# Designing an antibody Fv against a DUF86 protein

The target is a DUF86 domain-containing protein from the TACK group: MPSPGLVGRISRFKVAISRLKSIRSMGRERYFSDPFVMDSTERNFQVAIEAVLDVGSFIVARKGGPVPSKYREIGPLLVDMGVLDRADGEIVSSLAGLRNILVHSYSEVDHEILLSLLDRVEELEHVMSEMLGYMERERIDP

The starting Fv, numbered sequentially along each chain: VH: QVQLQQPGSELVRPGASVKLSCKASGYTITNYGMHWVKQRPGQGLEWIGNINPGRGKTNYNEKFKRKATLTVDTSSNTAYMELSSLTSEDSAVYFCTVGQFEYWGQGTSVTVSS VL: DVVMTQTPLSLPVSLGDQASISCRSSQSFLLNPWISFIHWYLQKPGQSPKLLIYKISERASGVPDRFSGSGSGTDFTLKISRVEAEDLGVYFCSQRFINHTTFGGGTKLEIK

Structure prediction before any mutation:
Amino acid sequence: MPSPGLVGRISRFKVAISRLKSIRSMGRERYFSDPFVMDSTERNFQVAIEAVLDVGSFIVARKGGPVPSKYREIGPLLVDMGVLDRADGEIVSSLAGLRNILVHSYSEVDHEILLSLLDRVEELEHVMSEMLGYMERERIDP
Amino acid sequence: QVQLQQPGSELVRPGASVKLSCKASGYTITNYGMHWVKQRPGQGLEWIGNINPGRGKTNYNEKFKRKATLTVDTSSNTAYMELSSLTSEDSAVYFCTVGQFEYWGQGTSVTVSS
Amino acid sequence: DVVMTQTPLSLPVSLGDQASISCRSSQSFLLNPWISFIHWYLQKPGQSPKLLIYKISERASGVPDRFSGSGSGTDFTLKISRVEAEDLGVYFCSQRFINHTTFGGGTKLEIK
């Protein structure tokens, strides 16, 4: 039976990615001069990353893997199961680290670094596509 | 041309406070994150913290969290760092730097002396 | 706490020599371009630091191609293929995380 919550997360992923690409096109001056742009960037990275991690966790659970207790475990598990190659698994592990920083209100991210990450949004799309492709080939319902 | 202008030196008494300035020219201060770095003579560089000028939010190295306060005045295009409760350990050169550390001020030499 | 350890502390050279400076992170984690970056700087006497290399291997604007950076995991290297007089000074590495920065202790490049 399909998971309505997972379908919703995949939909929000697509919206978040579209927004991040739009922000990327605004340029440095607009990005740093407008707190709403910086806030939107943080939020949409968080939404996109959580979607990747949630899809990854779903795959691990459906294939009978160990229940991950922390987001950072998802990448290595997906590599061990053959869902992702090692490079893509390392991206997932890095995203877990970034997500933790983005959700803790007592830490301010360095927006110079976050701005540079907008140039890598396609890597999030690639990882999601690989996971969704695996789910389709293995007949794992979203 | 991007420049960060800092006063050359400050002589201060132990227990006092000092407010160091970093005036940006050649760009609008909100276009880069601002960082502060300490260097004691013959020693390495220590990151003190940063401020996002557009948001006014800061991060501090835990070592400096009760020592330094970072602010920005966007109308004067100037960043500030206030150092409090000065001791001889605070005698150092203090730099401002921006972005990925591609532009640096010339540093302010702070001397804490009775 | 991340500690960046540089070796050697002092590197005496003759002009025209090749020089190699190492920087090691105390954190046992792999290169993570999403949350951390390695940069290199040169500080000449009486001057502020100048960015040479960012993101491990990319030369900053105006930096000669005799400078190169490399590394992975916890170990990073700056190489100078032919040392010139203008290259003398103290070299620092840094590990920049998305919410803090740590510098190495420095390596003085000096004439024998």

Every structure and binding outcome here is computed rather than measured.

## Light CDR1 and the heavy loops

Problem: Light Pro33 rests against target Arg120. What does Pro33Gly do?

Solution: Predicted affinity holds steady, and the parent sequence stays. Glycine's backbone hydrogen-bonds to that arginine, perhaps offsetting the lost packing.

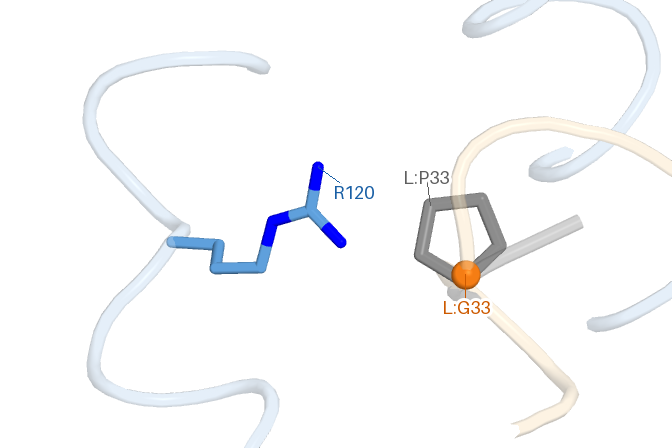
Light Pro33Gly beside target Arg120, with the old side chain gray, the new orange and the target blue. Throughout, dashed lines are the polar contacts of just the one model drawn; only those that persist from model to model count as bonds in the text.

Problem: Heavy Gly99 grazes target Glu112, while light Leu30 has no lasting contact. What about heavy Gly99Glu/light Leu30Ile?

Solution: Predicted affinity falls sharply. No reliable pose emerges, so repulsion between the glutamates is only a guess.

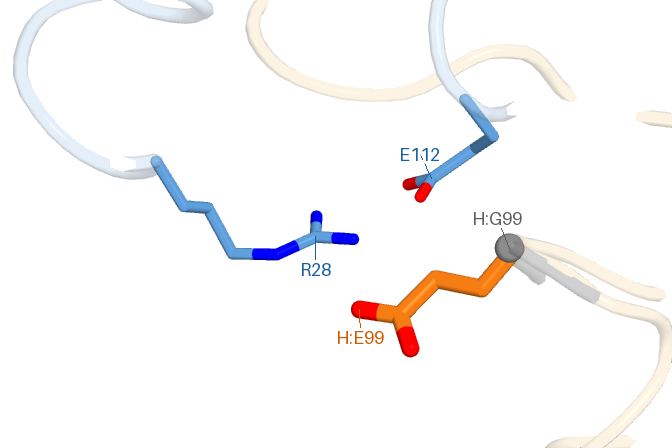
Heavy Gly99Glu with target Arg28 and Glu112.

Problem: Heavy Gly54 skims target Pro35, and heavy Gln100 leans on target Glu112. How does Gly54Ile/Gln100Asn fare?

Solution: It is predicted to boost binding greatly and becomes the parent sequence. Isoleucine covers target Ser33, Pro35 and Met38, while asparagine hydrogen-bonds to target Glu112. Both the nonpolar packing and the polar bond may contribute.

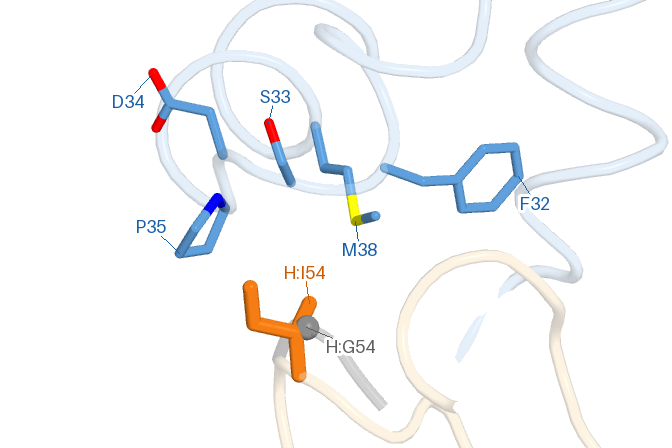
Heavy Gly54Ile with target Ser33, Pro35 and Met38.

Problem: Heavy Asn52 hydrogen-bonds to target Glu108, and heavy Gly99 lies near target Glu112. What follows from Asn52Leu/Gly99Glu?

Solution: A much weaker binder is expected. Leucine loses the hydrogen bond, and glutamate pairs with target Arg28 but sits near the like-charged Glu112. Either substitution could be responsible.

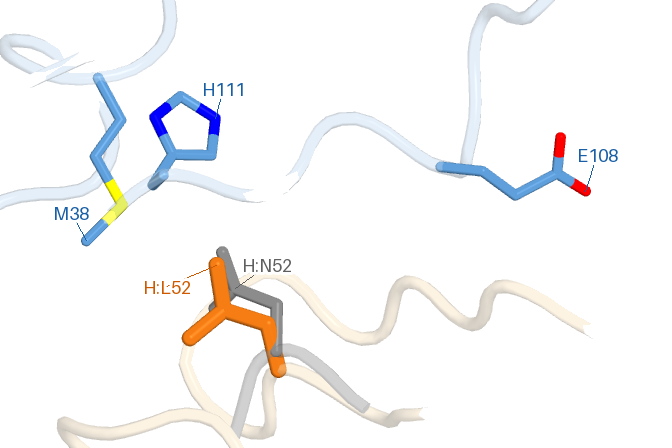
Heavy Asn52Leu with target Met38, Glu108 and His111.

## Around heavy CDR2

Problem: Heavy Thr58 brushes target Glu108, whose backbone hydrogen-bonds to heavy Asn59. What does Thr58Tyr/Asn59Leu change?

Solution: Predicted affinity falls. Tyrosine makes a backbone bond to that glutamate, but leucine only packs against it. Losing the asparagine's bond may outweigh the gain.

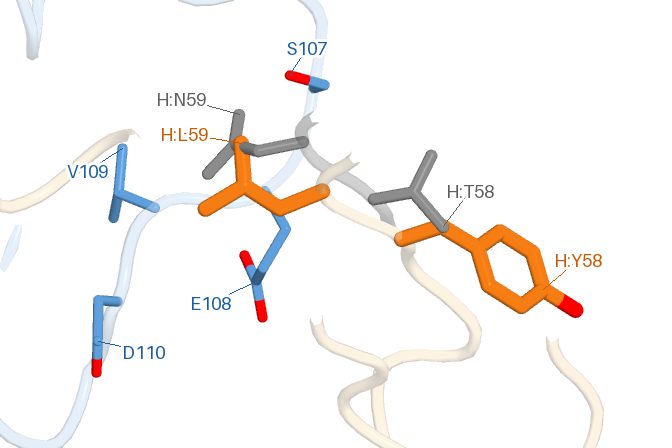
Heavy Thr58Tyr/Asn59Leu with target Ser107 through Asp110.

Problem: Heavy Ile54 covers target Ser33, Pro35 and Met38; light Asn32 hydrogen-bonds to target Glu90 and Ser94. What about heavy Ile54Ala/light Asn32Val?

Solution: The pair is predicted to diminish binding. Both new residues hardly reach the target, so lost packing, lost hydrogen bonds or both may matter.

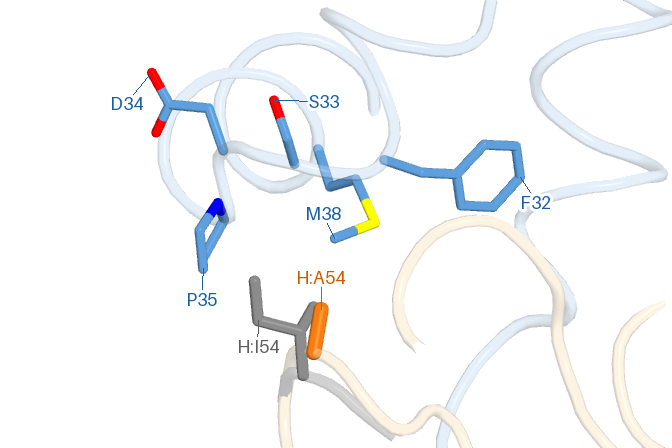
Heavy Ile54Ala with target Phe32, Pro35 and Met38.

Problem: Heavy Thr30 grazes target Phe32, beside the patch under heavy Ile54. How does Thr30Tyr/Ile54Val compare?

Solution: Predicted affinity is about the same, and the parent sequence stands. Tyrosine finds no steady partner, while valine keeps contact with target Pro35, which may suffice.

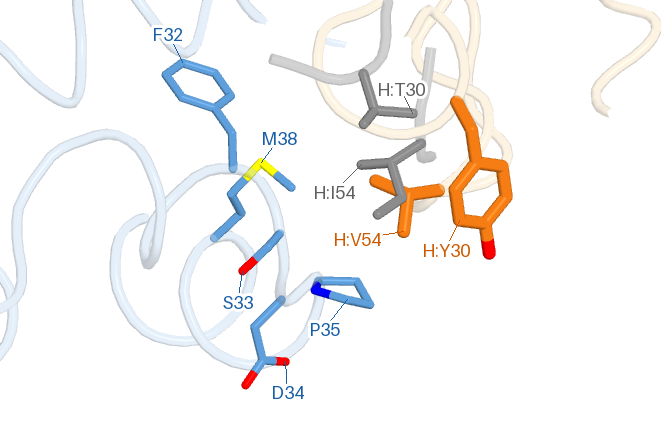
Heavy Thr30Tyr/Ile54Val with target Phe32, Pro35 and Met38.

Problem: Heavy Arg55 forms salt bridges with target Asp39, Glu42 and Glu108; light His100 has no regular partner. What does heavy Arg55Lys/light His100Arg do?

Solution: Predicted binding hardly moves, and neither substitution is kept. Lysine preserves the bridges and the light arginine stays unengaged, suggesting that either positive side chain suits this acidic cluster.

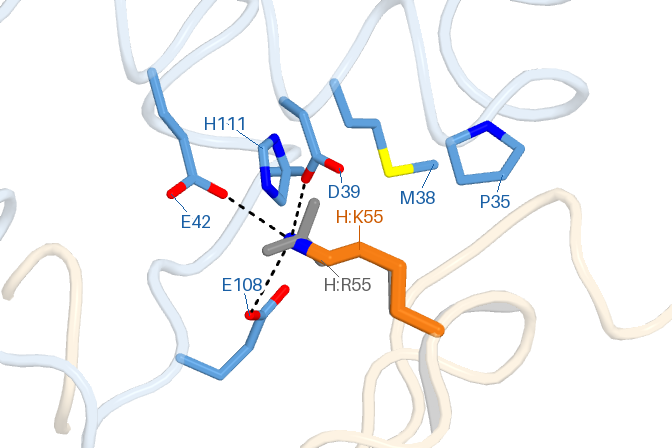
Heavy Arg55Lys with target Asp39, Glu42 and Glu108.

Problem: With heavy Thr30 near target Phe32 and heavy Arg55 in that cluster, what comes of Thr30Asp/Arg55His?

Solution: Predicted affinity falls steeply. Aspartate makes no stable contact, and histidine hydrogen-bonds to target Asp39 without any salt bridge. Histidine is mostly neutral, so lost charge is the likely cause.

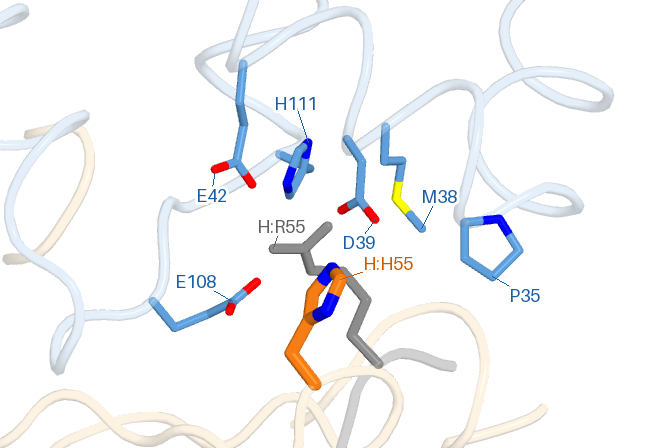
Heavy Arg55His with target Asp39, Glu42 and Glu108.

## Heavy CDR3 and CDR2

Problem: Heavy Asn100 hydrogen-bonds to target Glu112. What happens on reverting it with Asn100Gln?

Solution: This is expected to be a weaker binder. Glutamine touches the glutamate without bonding to it. The lone substitution shows that asparagine contributes, probably because its shorter side chain places the amide better.

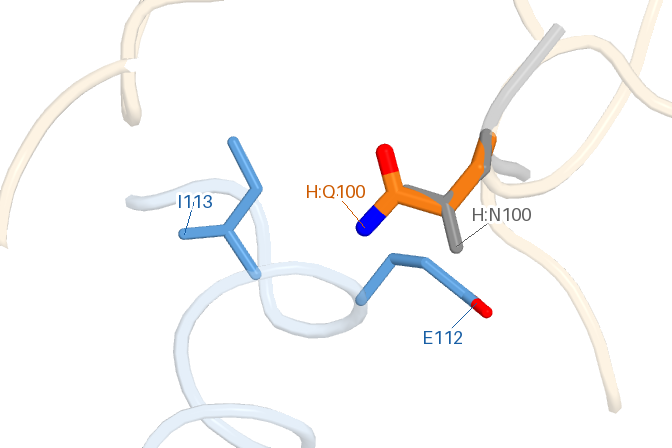
Heavy Asn100Gln with target Glu112 and Ile113.

Problem: Heavy Ile54 lies against target Ser33, Pro35 and Met38. What does Ile54Thr do?

Solution: Predicted affinity is essentially level, and isoleucine stays. Threonine still meets target Pro35 and Met38 and hydrogen-bonds to the backbone of target Phe32. As with valine, a smaller branched side chain seems adequate.

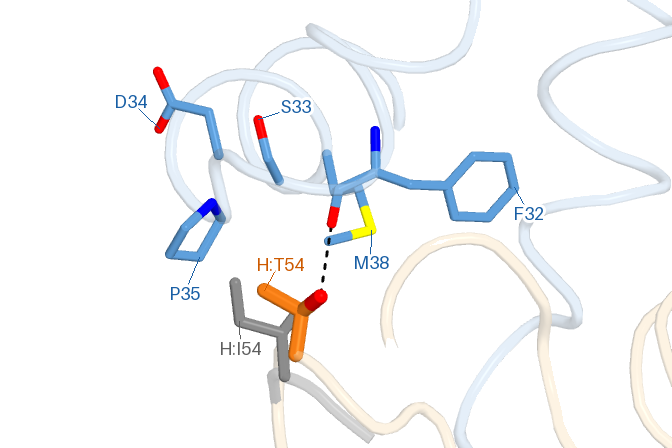
Heavy Ile54Thr with target Phe32, Pro35 and Met38.

Problem: Heavy Arg55 bridges the acidic cluster, and heavy Asn59 bonds to the backbone of target Glu108. What about Arg55Asn/Asn59Tyr?

Solution: It is predicted to diminish binding greatly. The pose shifts, with asparagine bonding to the target backbone at Phe32 and tyrosine at Val109. The vanished salt bridges again suggest that charge matters, though both substitutions may contribute.

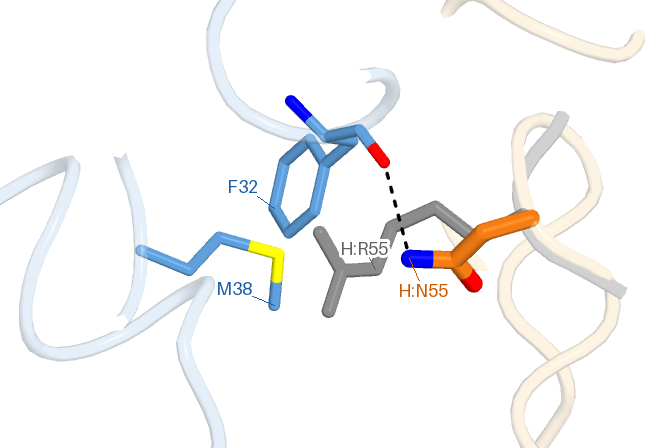
Heavy Arg55Asn with target Phe32 and Met38, the old binder overlaid on the new pose.

## Light and heavy CDR1

Problem: Light Asn32 hydrogen-bonds to target Ser94 and the backbone of target Glu90. How does Asn32Val fare alone?

Solution: Predicted affinity falls. Valine makes no lasting contact, probably because its side chain cannot hydrogen-bond. This substitution could therefore explain the earlier decline when paired with heavy Ile54Ala.

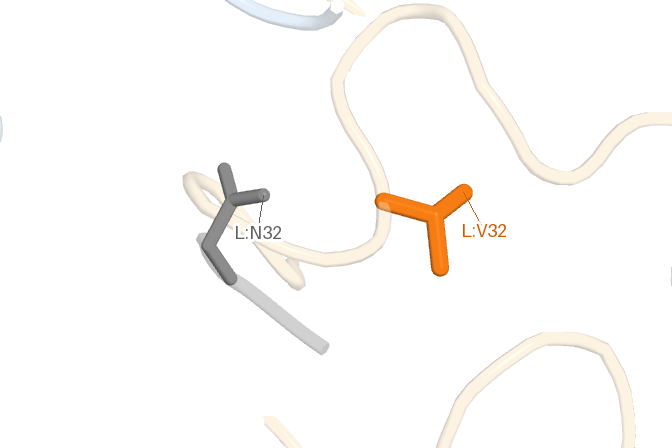
Light Asn32Val, the old binder overlaid on the new pose, with no target residue near enough to draw.

Problem: Light Pro33 still rests on target Arg120. What does Pro33Ser bring?

Solution: Predicted affinity rises, and serine joins the parent sequence. Its backbone bonds to target Ser94 and Arg120, and its hydroxyl also bonds to that arginine. Light Leu31 and Asn32 now reach target Arg72, the asparagine leaving its former partners. Since glycine made little difference here, the hydroxyl plausibly matters.

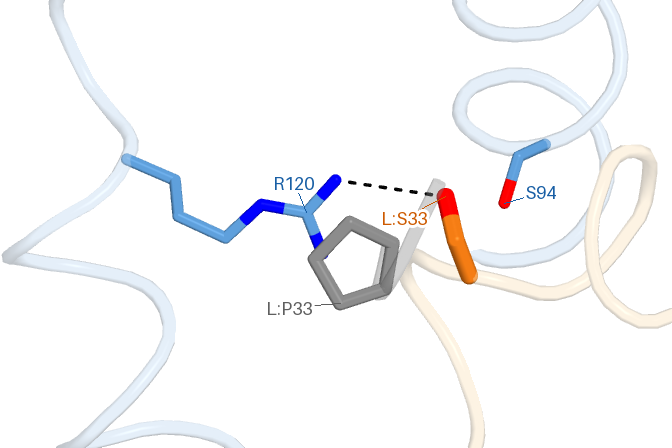
Light Pro33Ser with target Ser94 and Arg120.

Problem: Heavy Gly33 has no steady partner, and light Leu30 now leans on target Glu90. What follows from heavy Gly33Gln/light Leu30Ser?

Solution: A stronger binder is expected, and both substitutions carry forward. Glutamine bonds to the backbone of target Val109 and His111 and lies against target Asp110 and His111, while serine only brushes target Glu90. Glutamine seems the likelier contributor, but is not tested alone.

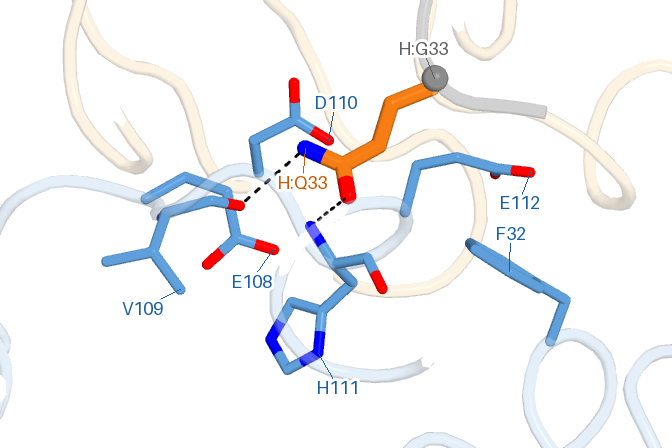
Heavy Gly33Gln with target Val109, Asp110 and His111.

## Heavy CDR2 and the light loops

Problem: Heavy Ile54 now touches target Ser33 and Pro35, and light Ser30 skims target Glu90. What about heavy Ile54Gln/light Ser30Leu?

Solution: Predicted affinity falls. Glutamine bonds to the backbone of target Ser33 and leucine meets target Glu90 and Ser94, so the local contacts do not explain it. Hydrogen bonds lost at heavy Gln33 and Asn52 might.

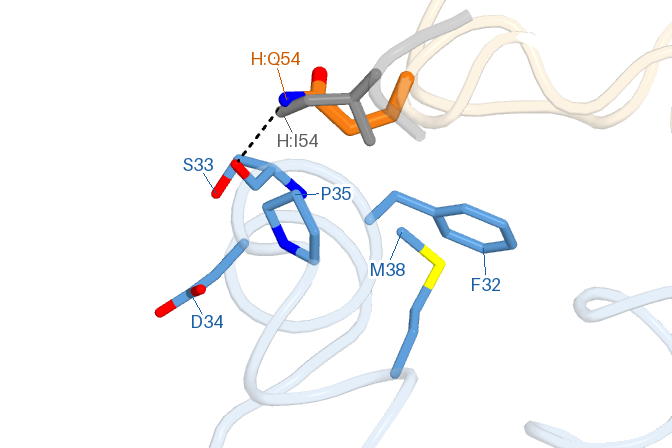
Heavy Ile54Gln with target Ser33, Pro35 and Met38.

Problem: Heavy Asn52 bonds to target Glu108; light Ile98 nestles among target Ile101, Val109, Ile113 and Leu114 and pairs backbones with target Asp110. What does heavy Asn52His/light Ile98Arg do?

Solution: The pair is predicted to diminish binding. Histidine trades the hydrogen bond for contact with target Met38 and His111, and arginine retains only target Ile101. A charge probably suits this nonpolar patch poorly, though either substitution could hurt.

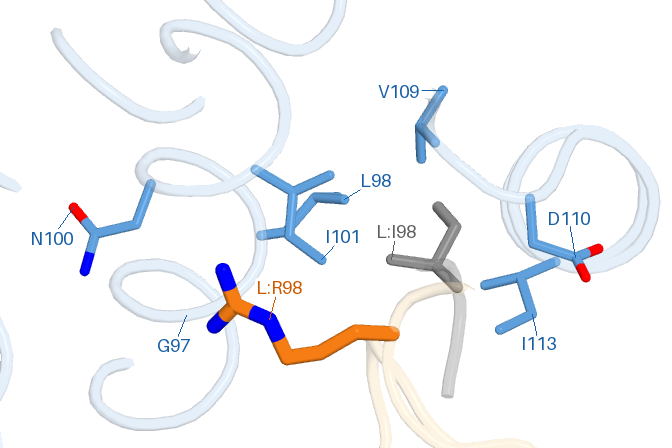
Light Ile98Arg with target Ile101, Val109, Asp110 and Ile113.

## The whole interface

The best design carries heavy Gly33Gln/Gly54Ile/Gln100Asn and light Leu30Ser/Pro33Ser. Its interface is confidently modelled, and it is expected to be a much stronger binder than the starting Fv.

Its sequence: VH: QVQLQQPGSELVRPGASVKLSCKASGYTITNYQMHWVKQRPGQGLEWIGNINPIRGKTNYNEKFKRKATLTVDTSSNTAYMELSSLTSEDSAVYFCTVGNFEYWGQGTSVTVSS VL: DVVMTQTPLSLPVSLGDQASISCRSSQSFSLNSWISFIHWYLQKPGQSPKLLIYKISERASGVPDRFSGSGSGTDFTLKISRVEAEDLGVYFCSQRFINHTTFGGGTKLEIK

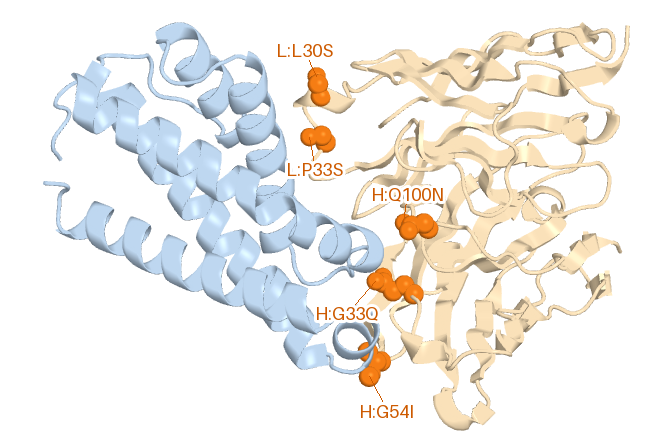
The final complex, target pale blue and binder pale orange, with side chains that differ from the start as orange spheres.

On the heavy chain, the predictions favor arginine or lysine at 55, facing target Asp39, Glu42 and Glu108, and isoleucine, valine or threonine at 54, against target Pro35. They favor hydrogen-bonding amides at heavy 33, 52 and 59, along target Glu108 to His111. Asparagine is preferred to glutamine at heavy 100, although its contact with target Glu112 does not persist in the final model.

On the light chain, they favor polar Asn32 and Ser33, near target Arg72 and Arg120, and nonpolar Ile98, against target Ile101, Val109 and Ile113. Light Trp34 sits among target Phe45, Leu95, Leu117 and Leu124, and light Arg96 pairs with target Asp110, though no trial varies either.

The predictions argue against valine at light 32. Less certainly, because the evidence comes from paired substitutions, they disfavor removing the charge at heavy 55, replacing the asparagines at heavy 52 and 59, and placing glutamate at heavy 99 or arginine at light 98.